# Shaping a nanobody against mouse Wdr54

The target was mouse WD repeat-containing protein 54 (Wdr54). Its site combined a short helix, nearby loops and several strands, with a mix of charged and nonpolar side chains.

Target sequence: MFRRERSIPLRSSAAALSNNLSVLQLPARDLTHFGVVHGPSAQLLSAAPEGVPLAQRQLHVKEGAGVSPPLITQVHWCVLPFRVLLVLTSHRGIQMYESDGSVMVYWHALDSGDASSVQAMFARGIAASVHFICVGTCSGRVLVFDIPAKGPNIVLSEELAGHQTPITDIATERAQGQDGVADMVTADDSGVLCVWRSGPEFTLLTRIPGFGVPCPSVQLWQGIVAAGYGNGQVRLYDASTGALHVQISAHARTISALDLAPEVGKLLSAAEDTFVHIWKLNRNPESGSIEVEHCHGECISDTQVCGARFCDPLGSSFAVTGYDLAEILRFGTV

Starting nanobody (VHH): EVQLLESGGGEVQPGGSLRLSCAASGFTFSSYDISWYRQAPGKQREWVSTIRSGGRTNYAESVKGRFTISRDNAKNTLYLQMSSLRAEDTAVYYCARYSDYWSLSYDYWGQGTLVTVKP

The two are predicted to dock like this:
Amino acid sequence: MFRRERSIPLRSSAAALSNNLSVLQLPARDLTHFGVVHGPSAQLLSAAPEGVPLAQRQLHVKEGAGVSPPLITQVHWCVLPFRVLLVLTSHRGIQMYESDGSVMVYWHALDSGDASSVQAMFARGIAASVHFICVGTCSGRVLVFDIPAKGPNIVLSEELAGHQTPITDIATERAQGQDGVADMVTADDSGVLCVWRSGPEFTLLTRIPGFGVPCPSVQLWQGIVAAGYGNGQVRLYDASTGALHVQISAHARTISALDLAPEVGKLLSAAEDTFVHIWKLNRNPESGSIEVEHCHGECISDTQVCGARFCDPLGSSFAVTGYDLAEILRFGTV
Amino acid sequence: EVQLLESGGGEVQPGGSLRLSCAASGFTFSSYDISWYRQAPGKQREWVSTIRSGGRTNYAESVKGRFTISRDNAKNTLYLQMSSLRAEDTAVYYCARYSDYWSLSYDYWGQGTLVTVKP
Repeated sequence: MFRRERSIPLRSSAAALSNNLSVLQLPARDLTHFGVVHGPSAQLLSAAPEGVPLAQRQLHVKEGAGVSPPLITQVHWCVLPFRVLLVLTSHRGIQMYESDGSVMVYWHALDSGDASSVQAMFARGIAASVHFICVGTCSGRVLVFDIPAKGPNIVLSEELAGHQTPITDIATERAQGQDGVADMVTADDSGVLCVWRSGPEFTLLTRIPGFGVPCPSVQLWQGIVAAGYGNGQVRLYDASTGALHVQISAHARTISALDLAPEVGKLLSAAEDTFVHIWKLNRNPESGSIEVEHCHGECISDTQVCGARFCDPLGSSFAVTGYDLAEILRFGTV
Repeated sequence: EVQLLESGGGEVQPGGSLRLSCAASGFTFSSYDISWYRQAPGKQREWVSTIRSGGRTNYAESVKGRFTISRDNAKNTLYLQMSSLRAEDTAVYYCARYSDYWSLSYDYWGQGTLVTVKP
């Protein structure tokens, strides 16, 4: 049973973007870091579990870089084995910071300063995969950056081709995995999904065709691909075969966020229909079929949800951002 | 100049109790979050408990209800009251300080105090 808790004020409202809430959970410190995008800036907040804000910082799109509008698409903490980087994607390129947002350590330009089609260029979709950071682009290419344990010597090591429409989201396996190997799912505006395995070169394992509906948000957990679609469906696929196991008419409008609490197998879905739903994922031990159970529904009055994330690995609390809402809403179990 | 010094470790029977102390110097103790960690032989360091500058506490699931963290800002001292001790609590216990709310790593560690729970 979830109840509304103290909200965290924002300086500016959340922009109407899918996945517009990023969370870094720090249970050892009893802290959560939040990231929220508004136009050319990202607000970073550090808060106690009861919603008391403790610190904040702003990041901005790099000035003087190209001719594209200075609009941010996403901000995300990438947790790597040896470091944590904060990654900001925009219509101008990719900015990578130390985890506290204080020092930019890398810049990758997408805008060369030319052409009338420049305003269609952007980066979107961010995930860490082992020691790589993967970032989606509007062309459907996924850029793979090799991240050193220390210092600024980040290199673009690979480009993945599996999509023909803009990348919407990227997610890495949430269950604890094997040493040096991680599976990753990429999604696009046509609803195509690709499952990759990290290695010296990334390998395409599975391609799941789209059905003409965008897939704004994805998660990967224990070989289950959870995909949230523009028509409000949640679909669960087997990552190794691409087989569709579950199709749920979960929401009346576009799903704008999915998140997963990996220790308990709970999936959160949130949408422009103003609802957040929590689902429990299981595999049938005899058949291997993926099964789902609805656990909780929450109506977020008078706002289209832009982002939603669990604030702990057990799924005991979650946070929500909404279009034109100047606060992060919080919910916790009693 | 910053120093953290643990004490109070020793041998104890299962079900017994110990109180660990961490004496702090070289910084404004009351302004920092301070944590206890432990490391059993052959294992990675494991978070035990944190107390905030404002007094709020949090615990690892394995020690909830058995361990109590506290601080005395007037004496610049951190405490860990351990009760209902088990064999798996045998470890070297460390206190550690973060530099600020954004830091993901501790910037100062103590040298540790050994706790042994004997059958």

Every structure and outcome here came from a model's prediction of the interface, and none from an experiment. Residues are numbered sequentially along each chain, rather than by an antibody scheme. In each trial, a script mutated the working design, meaning the best so far, and the result was compared with it.

## 1. Y32N, R56Y and Y108H

With Y32N in CDR1, R56Y in CDR2 and Y108H in CDR3, the nanobody ranked better. The starting design could not be placed reliably on the target, whereas this one could, with its Y56 resting against target loop residues P49 and E50. Binder N32 and H108 made no consistent contact.

An aromatic ring is a good partner for proline, but the three mutations arrived together, so none could take the credit alone. This became the working design.

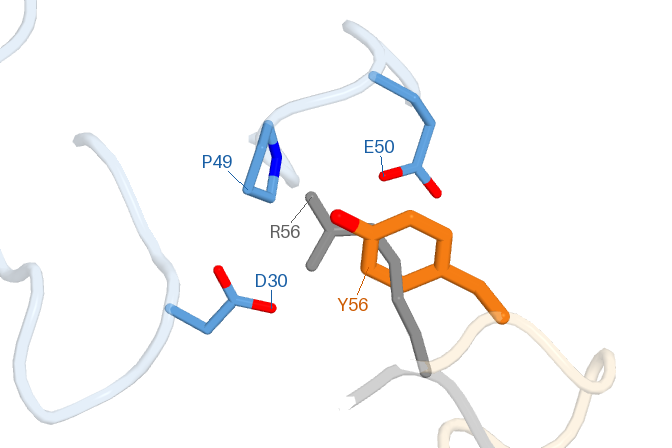
R56Y beside target D30, P49 and E50, with the old side chain in gray, the new one in orange and target residues in blue. In every panel, a dashed line is a polar contact in that particular model; the text follows the consensus of the predictions, so the two can differ.

## 2. R52K, W102M, S103W and L104K

Combining R52K in CDR2 with W102M, S103W and L104K in CDR3 gave a design that ranked worse. It lacked a dependable placement and was discarded.

In the working design, R52 formed a salt bridge with target D30 and a hydrogen bond to its backbone. Binder W102 nestled among target H33, L44, L45, S46, A55, Q56, R57 and D100. The backbone of binder S103 hydrogen-bonded to target R29, while binder L104 lay against target L26, V84 and S99.

Methionine lacks tryptophan's broad ring, and lysine at 104 would put a charge on a largely nonpolar patch. Either could have hurt, as could the bulk at 103 or the loss of arginine's forked head at 52.

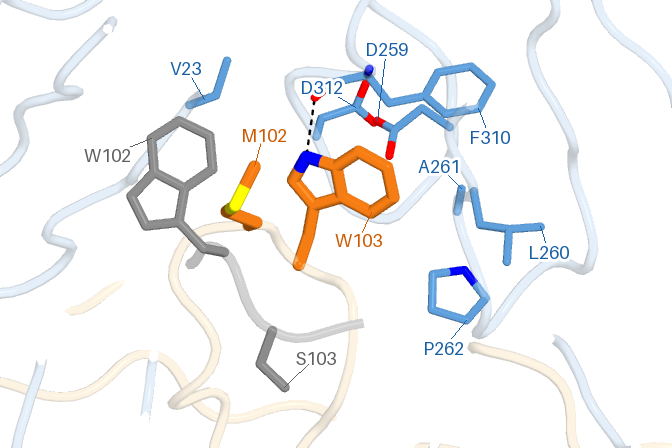
W102M and S103W, with the old binder laid onto the new pose, near target residues including V23, D259, P262 and F310.

## 3. R97K and S99P

The CDR3 mutations R97K and S99P left the ranking about the same. Neither arginine nor lysine at 97 engaged the target, and proline only grazed target R29, where serine had made no lasting contact. The loop apparently tolerated proline's stiffer backbone without benefiting. Neither mutation was kept.

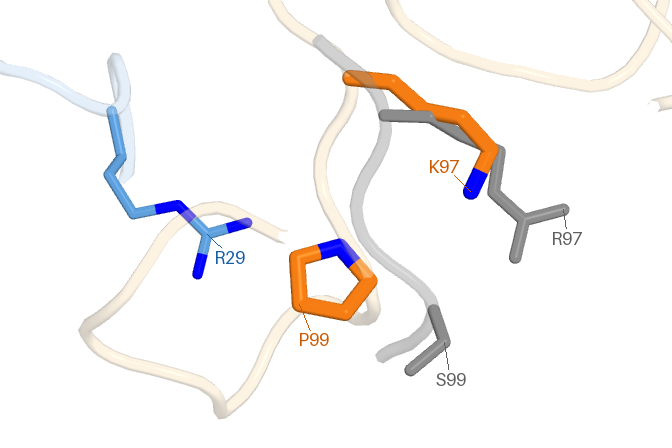
S99P and R97K, shown with target R29.

## 4. Y98W and S103Q

A variant with Y98W and S103Q, both in CDR3, ranked about level with the working design. Tryptophan leaned on target R29 as tyrosine had, and glutamine retained serine's backbone hydrogen bond to that arginine. Binder Y101 gained a backbone bond to it too, while binder L104 lost touch with target V84.

Either aromatic ring can lie against arginine, and a backbone bond needs no particular side chain, which may explain the tolerance. The working design stayed as it was.

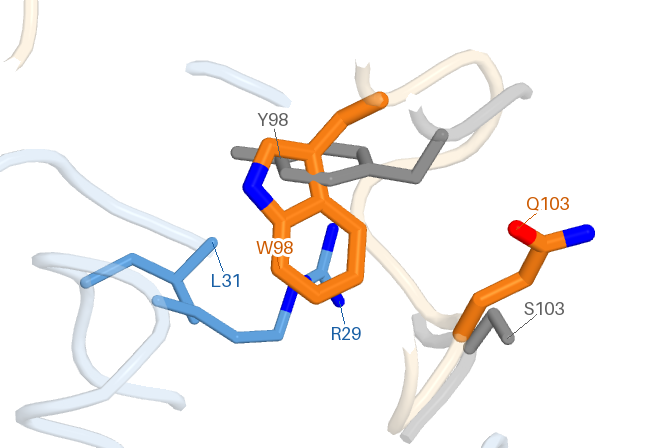
Y98W and S103Q with target R29 and L31.

## 5. N32Y, D33E, S105E and Y106M

After N32Y and D33E in CDR1, plus S105E and Y106M in CDR3, the design ranked far better. Binder D33 had made no steady contact, but E33 formed a salt bridge with target R29. Glutamate is one carbon longer than aspartate, which plausibly brought the charge within reach. The other three new residues had no regular partner, and binder S105's faint contact with R29 disappeared.

Elsewhere, binder R52 gained a hydrogen bond to the target R29 backbone and contact with target L31, while binder Y56 bonded to target D30. Framework Y37 lost its bond to the target A28 backbone, and framework W47 its contact with D30. The salt bridge was an appealing explanation, though D33E was never tested alone. All four mutations were carried forward.

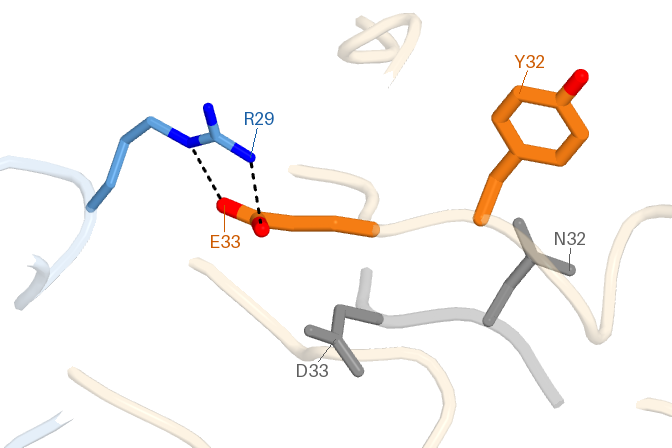
D33E and N32Y, shown with target R29.

## 6. Y56H and R97A

Pairing Y56H in CDR2 with R97A in CDR3 made the design rank worse. Tyrosine had touched and hydrogen-bonded to target D30, whereas the shorter histidine rested against target E50. Binder W47 also lost contact with target A28, and binder R52 with target L31.

Position 97 had no steady partner either way, but alanine might have removed support for CDR3. The two effects could not be separated, and both mutations were dropped.

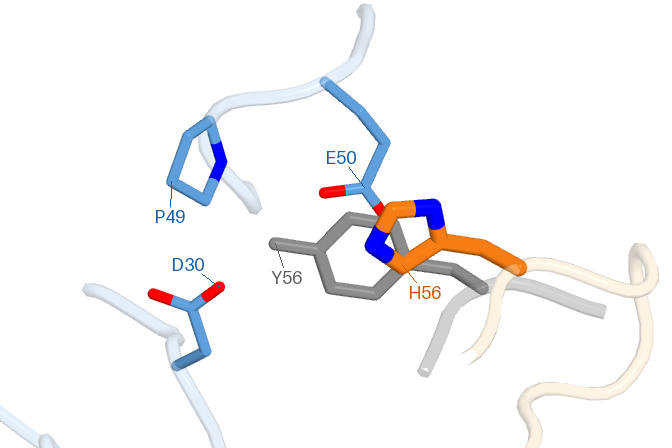
Y56H beside target D30, P49 and E50.

## 7. Y101D

On its own, Y101D in CDR3 ranked about the same. Aspartate kept the backbone hydrogen bond to target R29 and the contact with target L54, losing target A55 but adding a backbone bond to target S46. Binder W102 gained a backbone bond to target H33, and binder W47 lost contact with target A28.

The ring at 101 therefore seemed dispensable, perhaps because backbone bonds made up for it. The working design retained tyrosine.

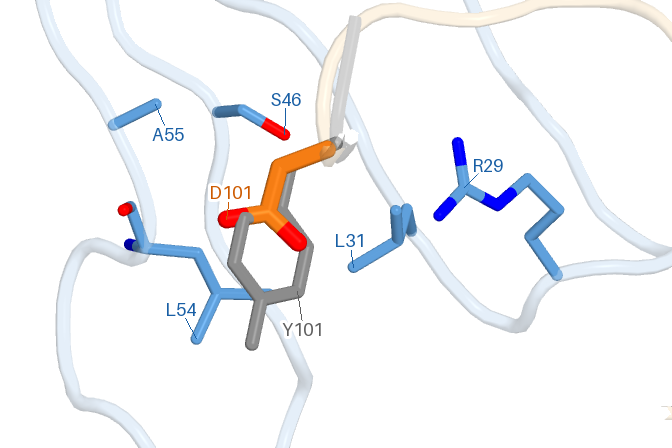
Y101D with target R29, L31, S46, L54 and A55.

## 8. G54R and Y56H

The ranking was essentially unchanged by G54R and Y56H in CDR2. Arginine at 54, like glycine, found no steady partner. This time histidine preserved the hydrogen bond to target D30, though without tyrosine's packing, and binder N58 gained a bond to the target P27 backbone. Histidine could thus serve at 56 in this setting, but neither mutation was adopted.

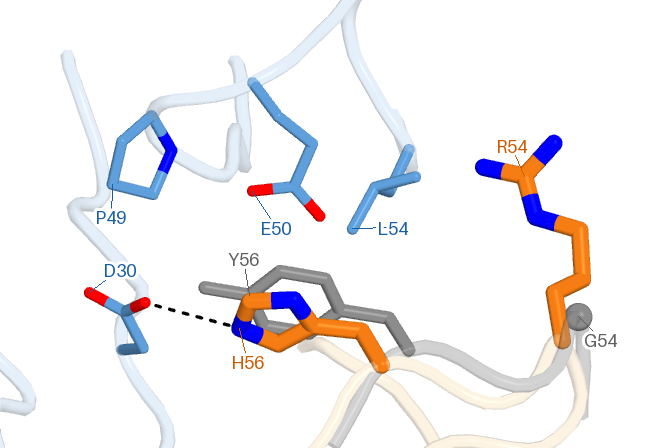
Y56H and G54R with target D30, P49, E50 and L54.

## 9. Y32N

Restoring asparagine in CDR1 with Y32N made no clear difference to the ranking. Neither residue contacted the target consistently, although binder W47 lost contact with target A28. This single reversal suggested that N32Y had contributed little to the large gain in trial 5. Tyrosine stayed.

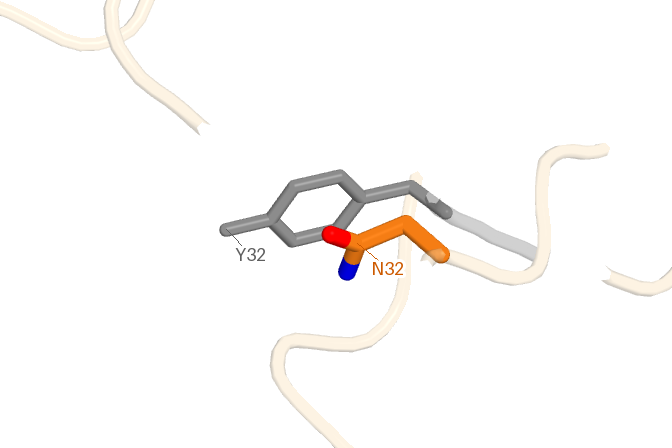
Y32N, with no target residue close enough to be drawn.

## 10. T50H and E105R

With T50H in CDR2 and E105R in CDR3, the design ranked better. Threonine had only brushed target A28, whereas histidine lay against target R29. Arginine at 105 hydrogen-bonded to the backbone of target F82, where glutamate had had no partner. Binder N58 also gained bonds to the backbones of target P27 and A28.

Histidine offers a flat face to arginine, and an arginine side chain can donate a hydrogen bond to a backbone carbonyl, which charged glutamate cannot. Either mutation or both may have helped, and both entered the working design.

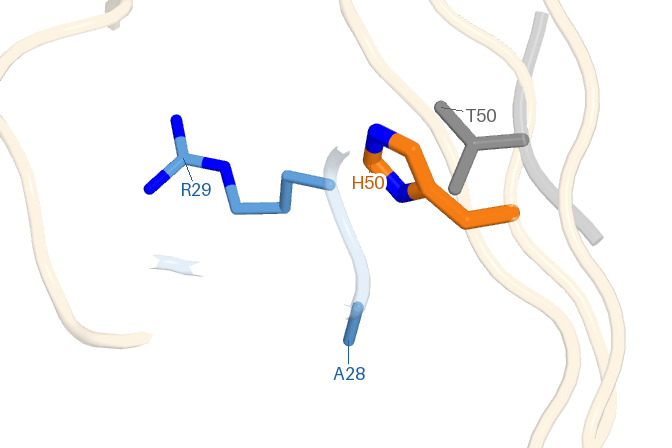
T50H beside target A28 and R29.

## 11. I34M, Y56H and D100N

Together, I34M in CDR1, Y56H in CDR2 and D100N in CDR3 ranked on a par with the working design. Binder Y56 had by now no steady contact, while H56 hydrogen-bonded to target D30 and E50. Binder position 34 remained unengaged, and N100 kept aspartate's backbone bond to target R29.

Binder R52 and Y101 gained contacts with target L54 and A55 respectively, but binder R105 lost its bond to target F82. Gains and losses may have offset one another, and the mutations were set aside.

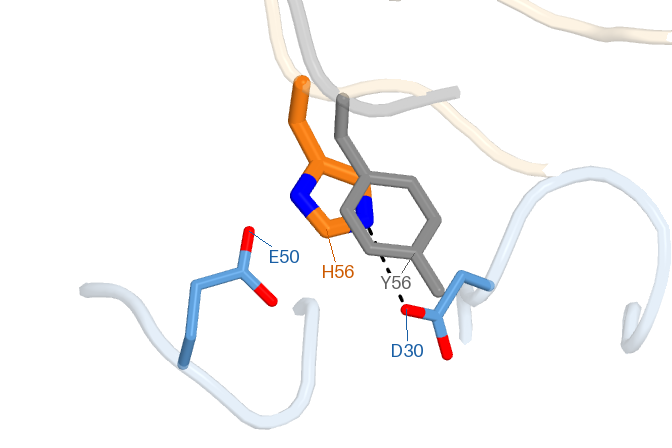
Y56H beside target D30 and E50.

## 12. H50Y, Y56H and R105E

The combination of H50Y and Y56H in CDR2 with R105E in CDR3 ranked worse. Tyrosine at 50 traded histidine's contact with target R29 for packing and a hydrogen bond at target D30, and binder H56 met target E50. Glutamate at 105 lost the bond to target F82, binder N58 lost its bonds to the target backbone, and binder W47 left target A28.

The new contacts apparently did not compensate for those losses, and the variant was rejected.

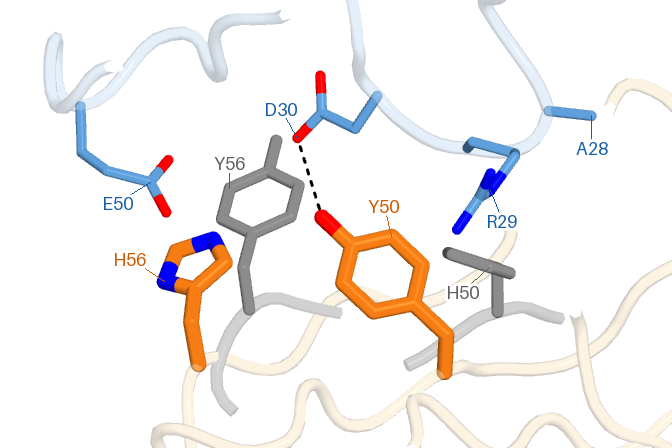
H50Y and Y56H with target A28, R29, D30 and E50.

## 13. H50Q, Y56H and R105E

When H50Q accompanied Y56H and R105E, the design again ranked worse. Glutamine preserved the contact with target R29, while binder H56 only skimmed target D30 and E50. The bond to target F82 vanished, as did binder N58's bond to target A28 and binder L104's contact with target L24.

Since Y56H had been tolerated in trials 8 and 11, changes at 50 or 105 were the likelier cause, though neither was isolated. Nothing was carried forward.

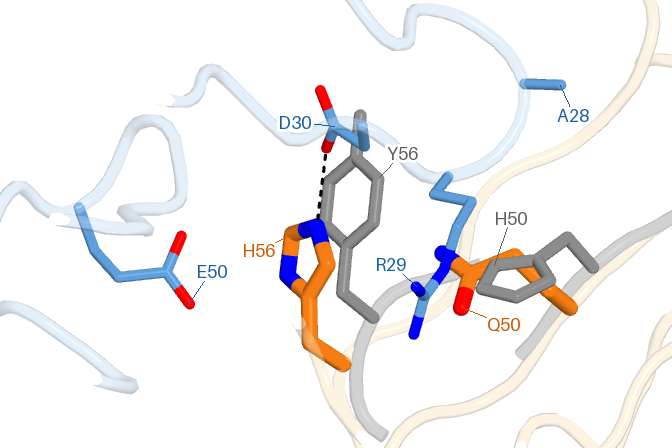
H50Q and Y56H with target A28, R29, D30 and E50.

## 14. H108V

The lone CDR3 mutation H108V ranked worse. Neither residue steadily touched the target, so direct contacts did not explain the result. Elsewhere, binder N58, W102 and R105 lost their interactions with target A28, R57 and F82 respectively. Branched valine may have altered how the loop sat, and histidine was retained.

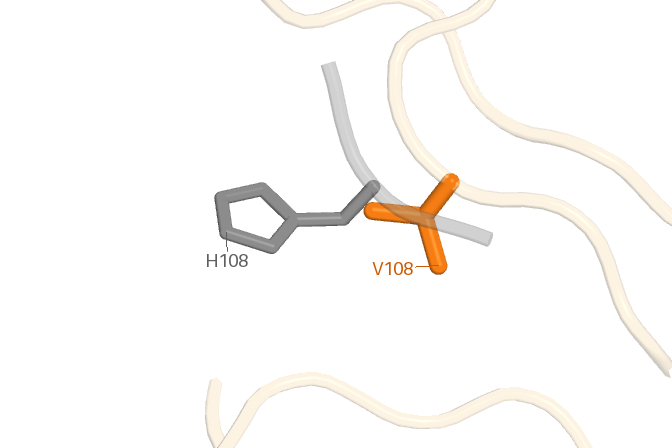
H108V, with no target residue near enough to be shown.

## The final design

The best design came from trial 10 and ranked far better than the start, with a moderately confident predicted interface. It carried D33E, T50H, R56Y, S105R, Y106M and Y108H.

Final sequence: EVQLLESGGGEVQPGGSLRLSCAASGFTFSSYEISWYRQAPGKQREWVSHIRSGGYTNYAESVKGRFTISRDNAKNTLYLQMSSLRAEDTAVYYCARYSDYWSLRMDHWGQGTLVTVKP

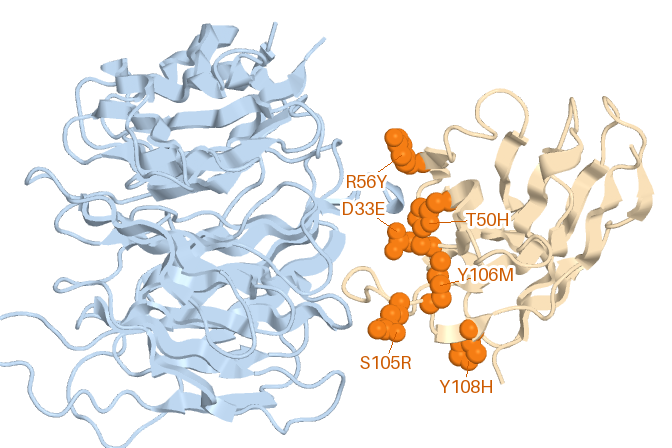
The final complex, with the target in pale blue, the binder in pale orange and side chains that differ from the start as orange spheres.

## What Wdr54 wants from a binder

The predictions favored surrounding target R29 with a long acidic side chain at binder 33, flat rings at 50 and 98, and backbone hydrogen bonds from 100, 101 and 103. Nearby, binder R52 bonded to the target D30 backbone and paired with target E50, while binder W47 and N58 met the helix.

On the strands, the favored designs placed a large aromatic at binder 102 and a nonpolar side chain at 104, with a long hydrogen-bond donor at 105 reaching target F82.

The predictions disfavored valine at binder 108. With less certainty, because the mutations came in groups, they also argued against replacing R52 and residues 102 to 104 together, giving up H50 and R105 together, or combining histidine at 56 with alanine at 97.